The target is an archaeal nucleoside 2-deoxyribosyltransferase.

Target sequence: MKERISLKAYLSVPIISNRSLERARKIAEILERHGVDIISKWVLSEDPGWSLSPSKVFNRDVRGVEKCDFLVADVNEPSIGVGIEIALAWKMGKPIICLFEKGRRVSYMVLGMTNVILLEYSNYDELEKLLEEALKNLGIKRSSNLTCKRETS

Starting minibinder sequence: MSEEELEKEIEELEKEVEEAMKKLKGGGPDIFQKNPFLMRLRNLLIFLNILKNKILKGENASEEEKEQYEEIFEKLKKRFRELKKEIKKKKQ

Folding the sequences together gives this model.
Amino acid sequence: MKERISLKAYLSVPIISNRSLERARKIAEILERHGVDIISKWVLSEDPGWSLSPSKVFNRDVRGVEKCDFLVADVNEPSIGVGIEIALAWKMGKPIICLFEKGRRVSYMVLGMTNVILLEYSNYDELEKLLEEALKNLGIKRSSNLTCKRETS
Amino acid sequence: MSEEELEKEIEELEKEVEEAMKKLKGGGPDIFQKNPFLMRLRNLLIFLNILKNKILKGENASEEEKEQYEEIFEKLKKRFRELKKEIKKKKQ
């Protein structure tokens, strides 16, 4: 059976301060290879909405968290926005995966938060293995493209 | 297996994971970063809790969903057994 509906992730990353567009795009590439659709696409763009009013930013992001099947957060650097989005997803009962590099000083609130999956990685190859296992353990359906060799024509 | 039986088995495994975590006690606010076995057991406990909540909320789960829940549980149980073996090897 070919599944046409991808699992939707909200990718939560720092935007205002400590932004790493490179890291956000790498995380997204990994998730997309495993059949995940990133609904917070603005975090992958040079312009994440710099001209939007604060209320429009808030409403867009909250609606994204509401619509996602799960949230993936980059917690390598402190970010109030990431913290708000983690808390919202937690309150909504969404599965949450927090990613951080080995050696990072991660917020103790994130480390101590219940119902949040903590993935510590040393490189992106390891991160991909950790994410793949977490997605399987959460029962989040992966794209069958790898199994079906992309297409049948 | 009925969803009630699966829920009970999940709760039993949660208790076993919690007991394993207690045996690995350490100190400090960064304990999960200092003890990878403890972080892995913590994640396992969370995966089990998420699965349990899906079962509790999923009235009238399809046969495919029930099979998926059982498959996830068996994988998590296998992962726990592997972790216990790794922990024993480290102590020896």

All structures and outcomes here come from computation, not from experiment.

## Step 1: positions 42, 47 and 76

Suppose we claim that the R42->D/F47->M/L76->Y binder is predicted to outperform the starting design, our first baseline. Agree or disagree?

Disagree; it is predicted to bind far worse. In the baseline, binder R42 on helix 2 hydrogen-bonds to the backbone of target M113 and V116. Binder F47 rests against target I117, A134, N137 and L138, and binder L76 on helix 3 meets that same N137. The variant cannot be placed reliably, so its contacts are unknown. Aspartate's inability to donate arginine's hydrogen bonds may matter, but any of the three mutations could contribute.

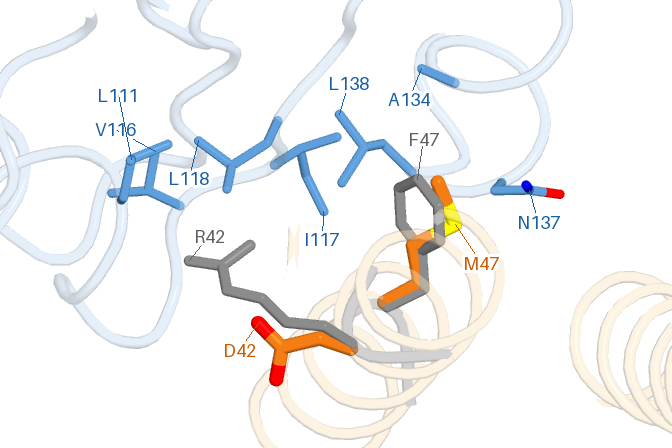
R42->D/F47->M overlaid on the baseline pose near target V116, I117 and L138, with old side chains gray, new ones orange and target residues blue. Only one of the repeated predictions is pictured each time, with dashes for its possible hydrogen bonds; some don't hold up in repeat predictions, and the text doesn't count them.

## Step 2: position 31

Does I31->D improve predicted binding to the target?

No, it is roughly neutral, and the baseline stays. Neither isoleucine nor aspartate at this binder loop position keeps a steady contact with the target, which probably explains why trading a hydrophobic group for a charge matters so little.

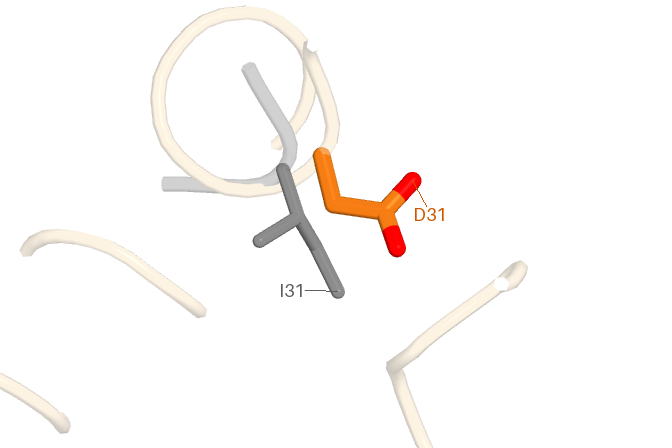
I31->D, with no target residue near enough to be drawn.

## Step 3: position 46

How, does I46->S change predicted binding?

It boosts it, and this variant becomes the baseline. Isoleucine on binder helix 2 lies against target N115, V116 and I117. Serine keeps the N115 contact and hydrogen-bonds to the V116 backbone, suggesting that a small hydroxyl suits this accessible stretch of main chain. Binder R42 also gains a bond to the backbone of target V110, and binder D30 a salt bridge with target R105.

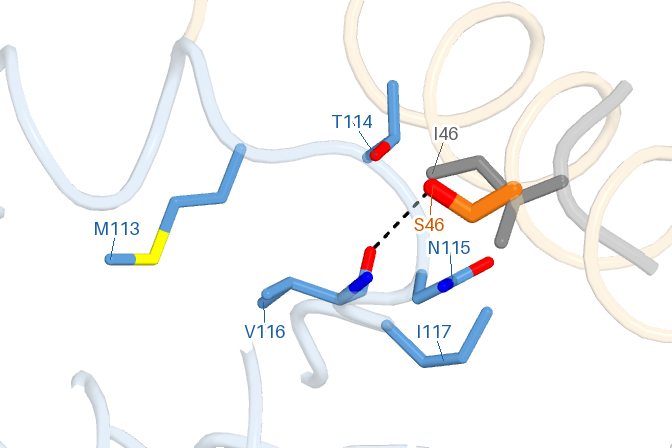
I46->S beside target N115, V116 and I117.

## Step 4: positions 29, 46 and 76

Would you agree that P29->V/S46->T/L76->M makes a better predicted binder than the baseline?

No; it is predicted to bind far worse. Valine gives up the contact between binder loop residue P29 and target Y108. Threonine touches target N115 and I117 but, despite its hydroxyl, lacks serine's backbone bond. Methionine meets target N137 as leucine does. The first two mutations look the likelier causes, though neither is tested alone.

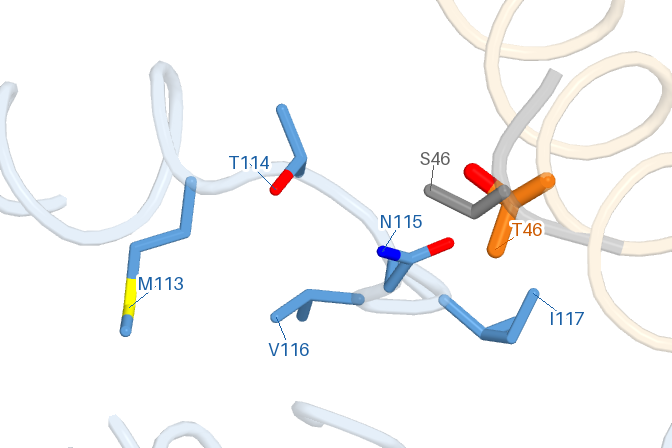
S46->T with target N115, V116 and I117.

## Step 5: positions 23, 68 and 90

Is K23->E/Q68->F/K90->A expected to improve binding?

Yes, and all three mutations enter the baseline. Binder positions 23, on helix 1, and 90, on helix 3, have no lasting target contact before or after. At position 68, also on helix 3, glutamine's hydrogen bond to the backbone of target G139 gives way to phenylalanine packing against that residue. Glycine leaves its backbone open to a flat ring, a plausible but unisolated source of the gain. Binder Q33 and N49 also pick up target F100 and N115, respectively, while the links to target R105 and V110 disappear.

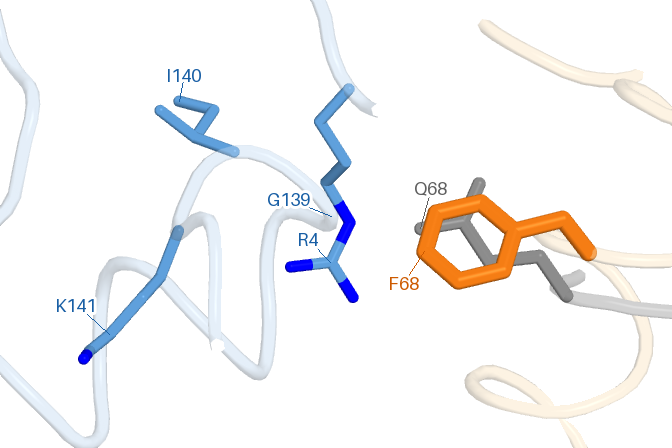
Q68->F near target G139, I140 and K141.

## Step 6: positions 39, 47 and 76

What does M39->V/F47->L/L76->F do to predicted binding?

It erodes it severely. On binder helix 2, the shorter valine only grazes target L118, which M39 packs against. Leucine at 47 retains target I117 and N137 but loses A134 and L138, while binder F76 still meets target N137. The whole binder shifts, possibly because two smaller side chains cover the hydrophobic surface less fully.

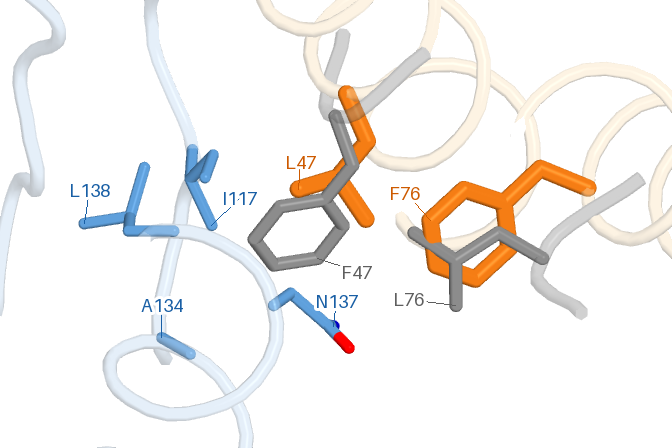
F47->L/L76->F with target I117, A134, N137 and L138.

## Step 7: position 68

Take the claim that F68->N binds better than the baseline in the model. Agree or disagree?

Disagree; it is predicted to bind worse. Asparagine hardly reaches target G139, where the ring sits. Binder K54 gains a backbone bond to target L138 and binder D30 a salt bridge with target R105, but binder Q33 and N49 lose packing. This single mutation supports the inference that the ring contributes to the gain in step 5.

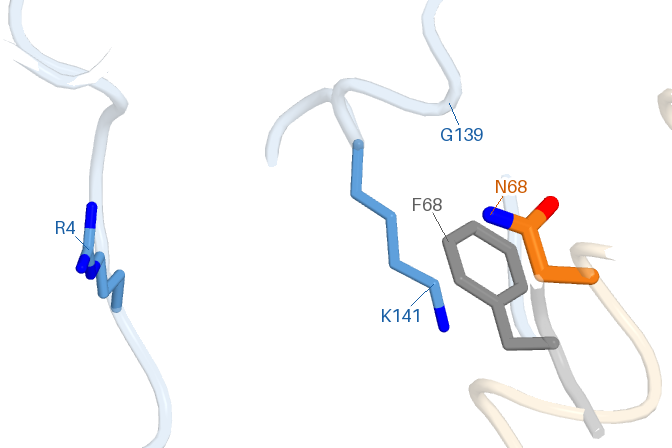
F68->N near target R4, G139 and K141.

## Step 8: position 54

Does K54->R strengthen modelled binding?

No, it is about the same, so lysine stays. On binder helix 2, K54 only brushes target P95 and L138, whereas arginine hydrogen-bonds to the L138 backbone. Binder I50 meanwhile loses target N115. The changes may cancel, or the new bond may offer little over a bond to water.

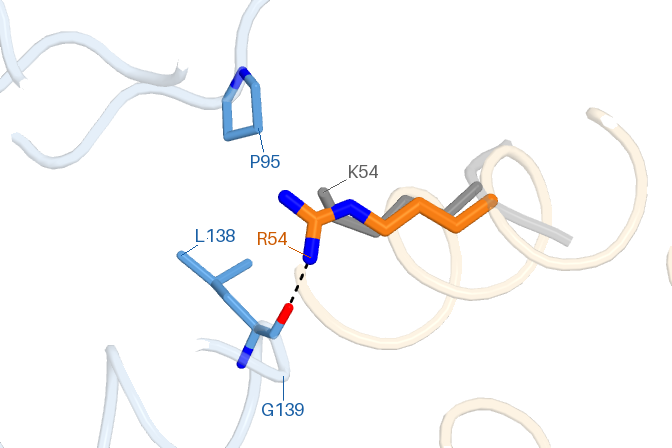
K54->R beside target P95, L138 and G139.

## Step 9: positions 30, 47 and 68

Briefly, how does D30->E/F47->M/F68->T alter computed binding?

It weakens it greatly. Binder loop residue 30 goes from marginal contact to none that persists. Methionine at 47 keeps target I117 and N137 but misses A134 and L138, and threonine at 68 loses target G139. Removing two packed rings is the likeliest explanation, although their shares cannot be separated.

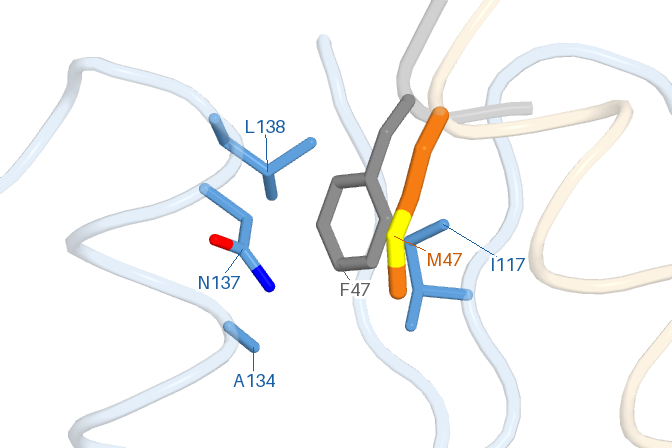
F47->M among target I117, A134, N137 and L138.

## Step 10: position 51

Would you agree that the L51->Y variant is a better predicted binder than the baseline?

No; its predicted binding is far worse. Leucine on binder helix 2 leans on target L138. Tyrosine packs against target N137 and L138 and hydrogen-bonds to both backbones, while binder N49 loses target N115 and binder L76 loses target N137. The larger ring may crowd its neighbors, but the contacts do not readily explain so large a drop.

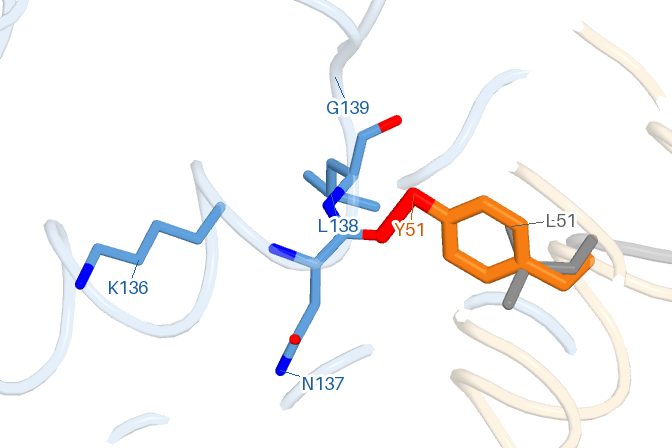
L51->Y next to target N137 and L138.

## Step 11: positions 46, 54 and 75

Does S46->V/K54->Q/K75->R improve predicted binding?

No, it is roughly neutral and is not carried forward. Valine trades serine's backbone bond for packing across target N115, V116 and I117. Glutamine loses the faint contacts of binder K54. On helix 3, arginine at 75 hydrogen-bonds to target N137, where lysine has no steady partner. Gains may offset losses, so valine is not shown to equal serine on its own.

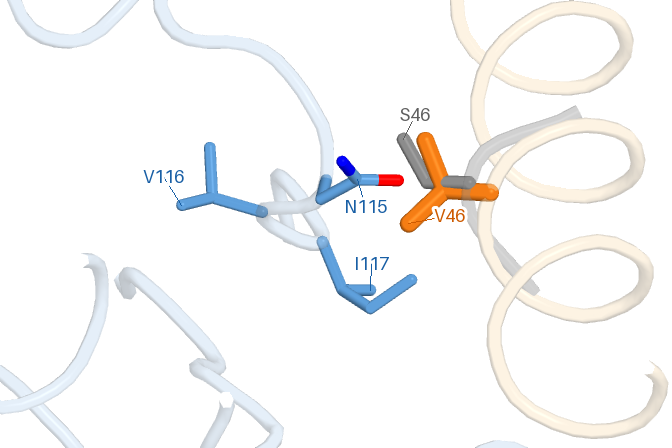
S46->V alongside target N115, V116 and I117.

## Step 12: positions 29, 42 and 43

How is P29->M/R42->A/N43->M expected to change binding?

It erodes predicted binding sharply, leaving no dependable model of the complex. In the baseline, binder P29 touches target Y108, binder R42 bonds to the backbone of target M113 and V116, and binder N43 to that of target L118. Alanine and methionine side chains cannot replace those bonds, which probably help position helix 2, though no single mutation is isolated.

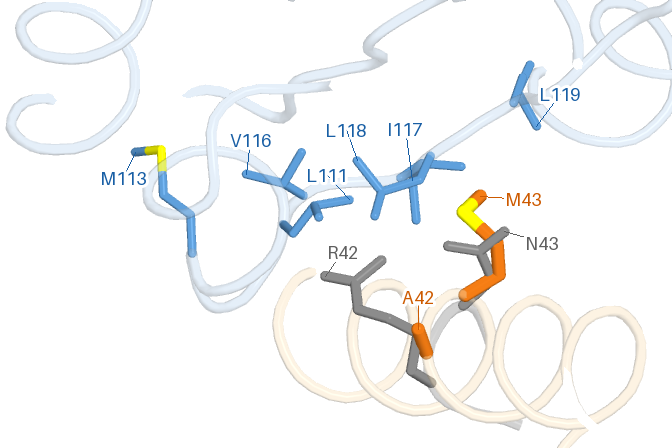
R42->A/N43->M overlaid on the baseline pose near target M113, V116, I117 and L118.

## Step 13: positions 42, 51 and 79

Suppose we claim that R42->E/L51->I/R79->N beats the baseline in predicted binding. Agree or disagree?

Disagree; the prediction is far worse, and again no reliable arrangement emerges. Glutamate cannot donate the backbone bonds of binder R42. Isoleucine reshapes the side chain facing target L138, and asparagine lacks the charge with which R79, on binder helix 3, pairs with target E133. All three variants that cannot be placed lose the positive charge at 42, which is suggestive, although each carries other mutations.

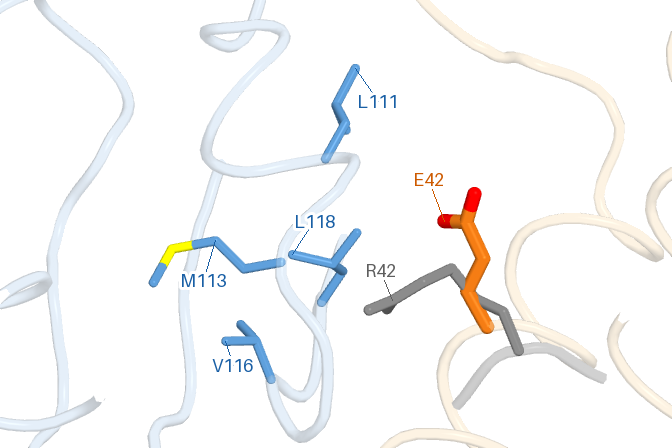
R42->E overlaid on the baseline pose near target L111, M113, V116 and L118.

## Step 14: position 75

Is K75->N predicted to improve binding?

No, it makes predicted binding worse. Binder K75 holds no steady contact, while asparagine hydrogen-bonds to target E133 and N137, so the contacts do not explain the result. Losing a positive charge near the acidic target E133 is one possibility.

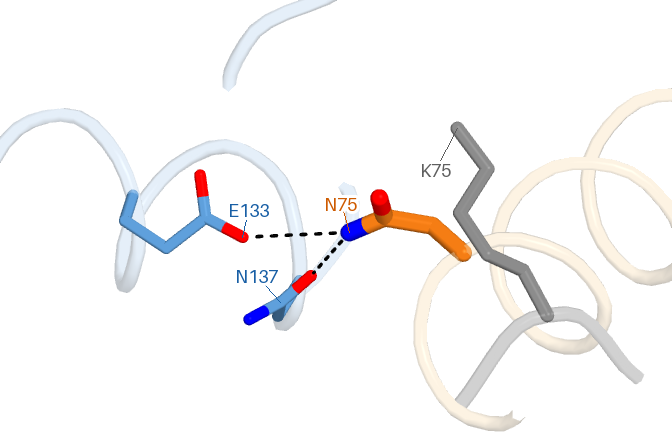
K75->N with target E133 and N137.

## Step 15: positions 33, 42 and 68

In short, what effect does Q33->F/R42->K/F68->E have on modelled binding?

It erodes it. In the binder loop, phenylalanine keeps glutamine's packing against target F100, V106 and L111 and adds R105, but forfeits the bond to the R104 backbone. Lysine at 42 keeps the bond to target M113 but loses V116 and L118. Glutamate at 68 merely skims target G139 and K141. Each mutation gives something up, so any could be responsible.

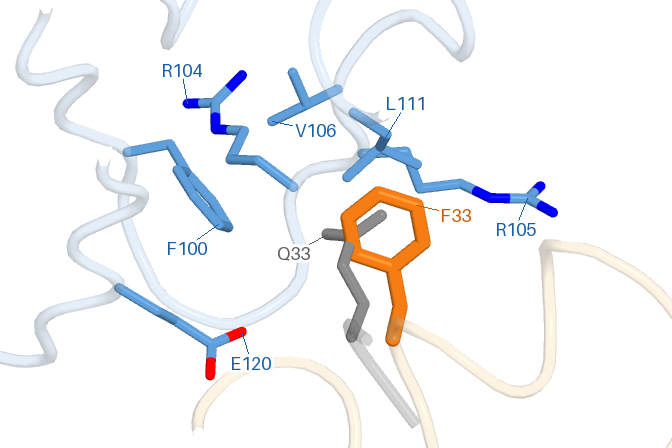
Q33->F amid target F100, R104, R105, V106 and L111.

## Step 16: positions 47, 54 and 76

Would you agree that F47->Q/K54->M/L76->R gives better predicted binding than the baseline?

No; it is predicted to bind far worse. Glutamine at 47, like leucine and methionine, touches target I117 and N137 but not A134 or L138. Binder position 54 stays marginal. Arginine at 76 adds a hydrogen bond to target N137, while binder I72 loses contact with that residue. The missing ring is a recurring suspect, though F47 is never mutated alone.

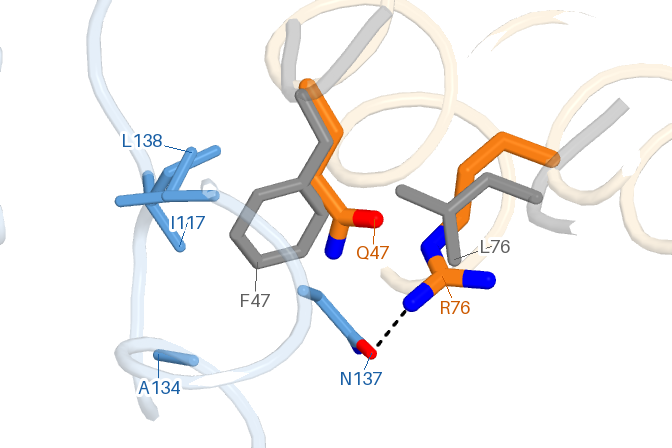
F47->Q/L76->R with target I117, A134, N137 and L138.

## What the target wants

The best design is the baseline from step 5, which carries K23->E/I46->S/Q68->F/K90->A and is predicted to bind far better than the start.

Final sequence: MSEEELEKEIEELEKEVEEAMKELKGGGPDIFQKNPFLMRLRNLLSFLNILKNKILKGENASEEEKEFYEEIFEKLKKRFRELKKEIKKAKQ

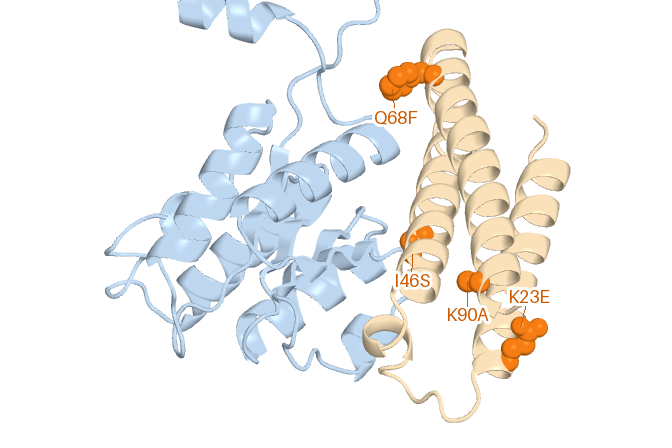
The final complex, with the target pale blue, the binder pale orange and the side chains that differ from the start as orange spheres.

The predictions favor a binder whose helix 2 offers hydrogen bonds to the target backbone: arginine at 42 for target M113 and V116, asparagine at 43 for target L118, and serine rather than isoleucine at 46 for target V116. Beside these they favor well-fitted hydrophobic groups, with phenylalanine at 47 spanning target I117, A134 and L138, leucine at 51 against target L138, and phenylalanine at 68 over target G139. Binder P29, Q33, M39 and R79 extend the interface, although their individual worth is untested.

The predictions disfavor tyrosine at binder position 51, asparagine at 68 or 75, and every tested combination that replaces R42 or F47. They tolerate aspartate at 31 and arginine at 54. Added hydrogen bonds at 51, 54 and 75 bring no predicted gain, so the models favor preserving the fit of the core over simply adding bonds around it.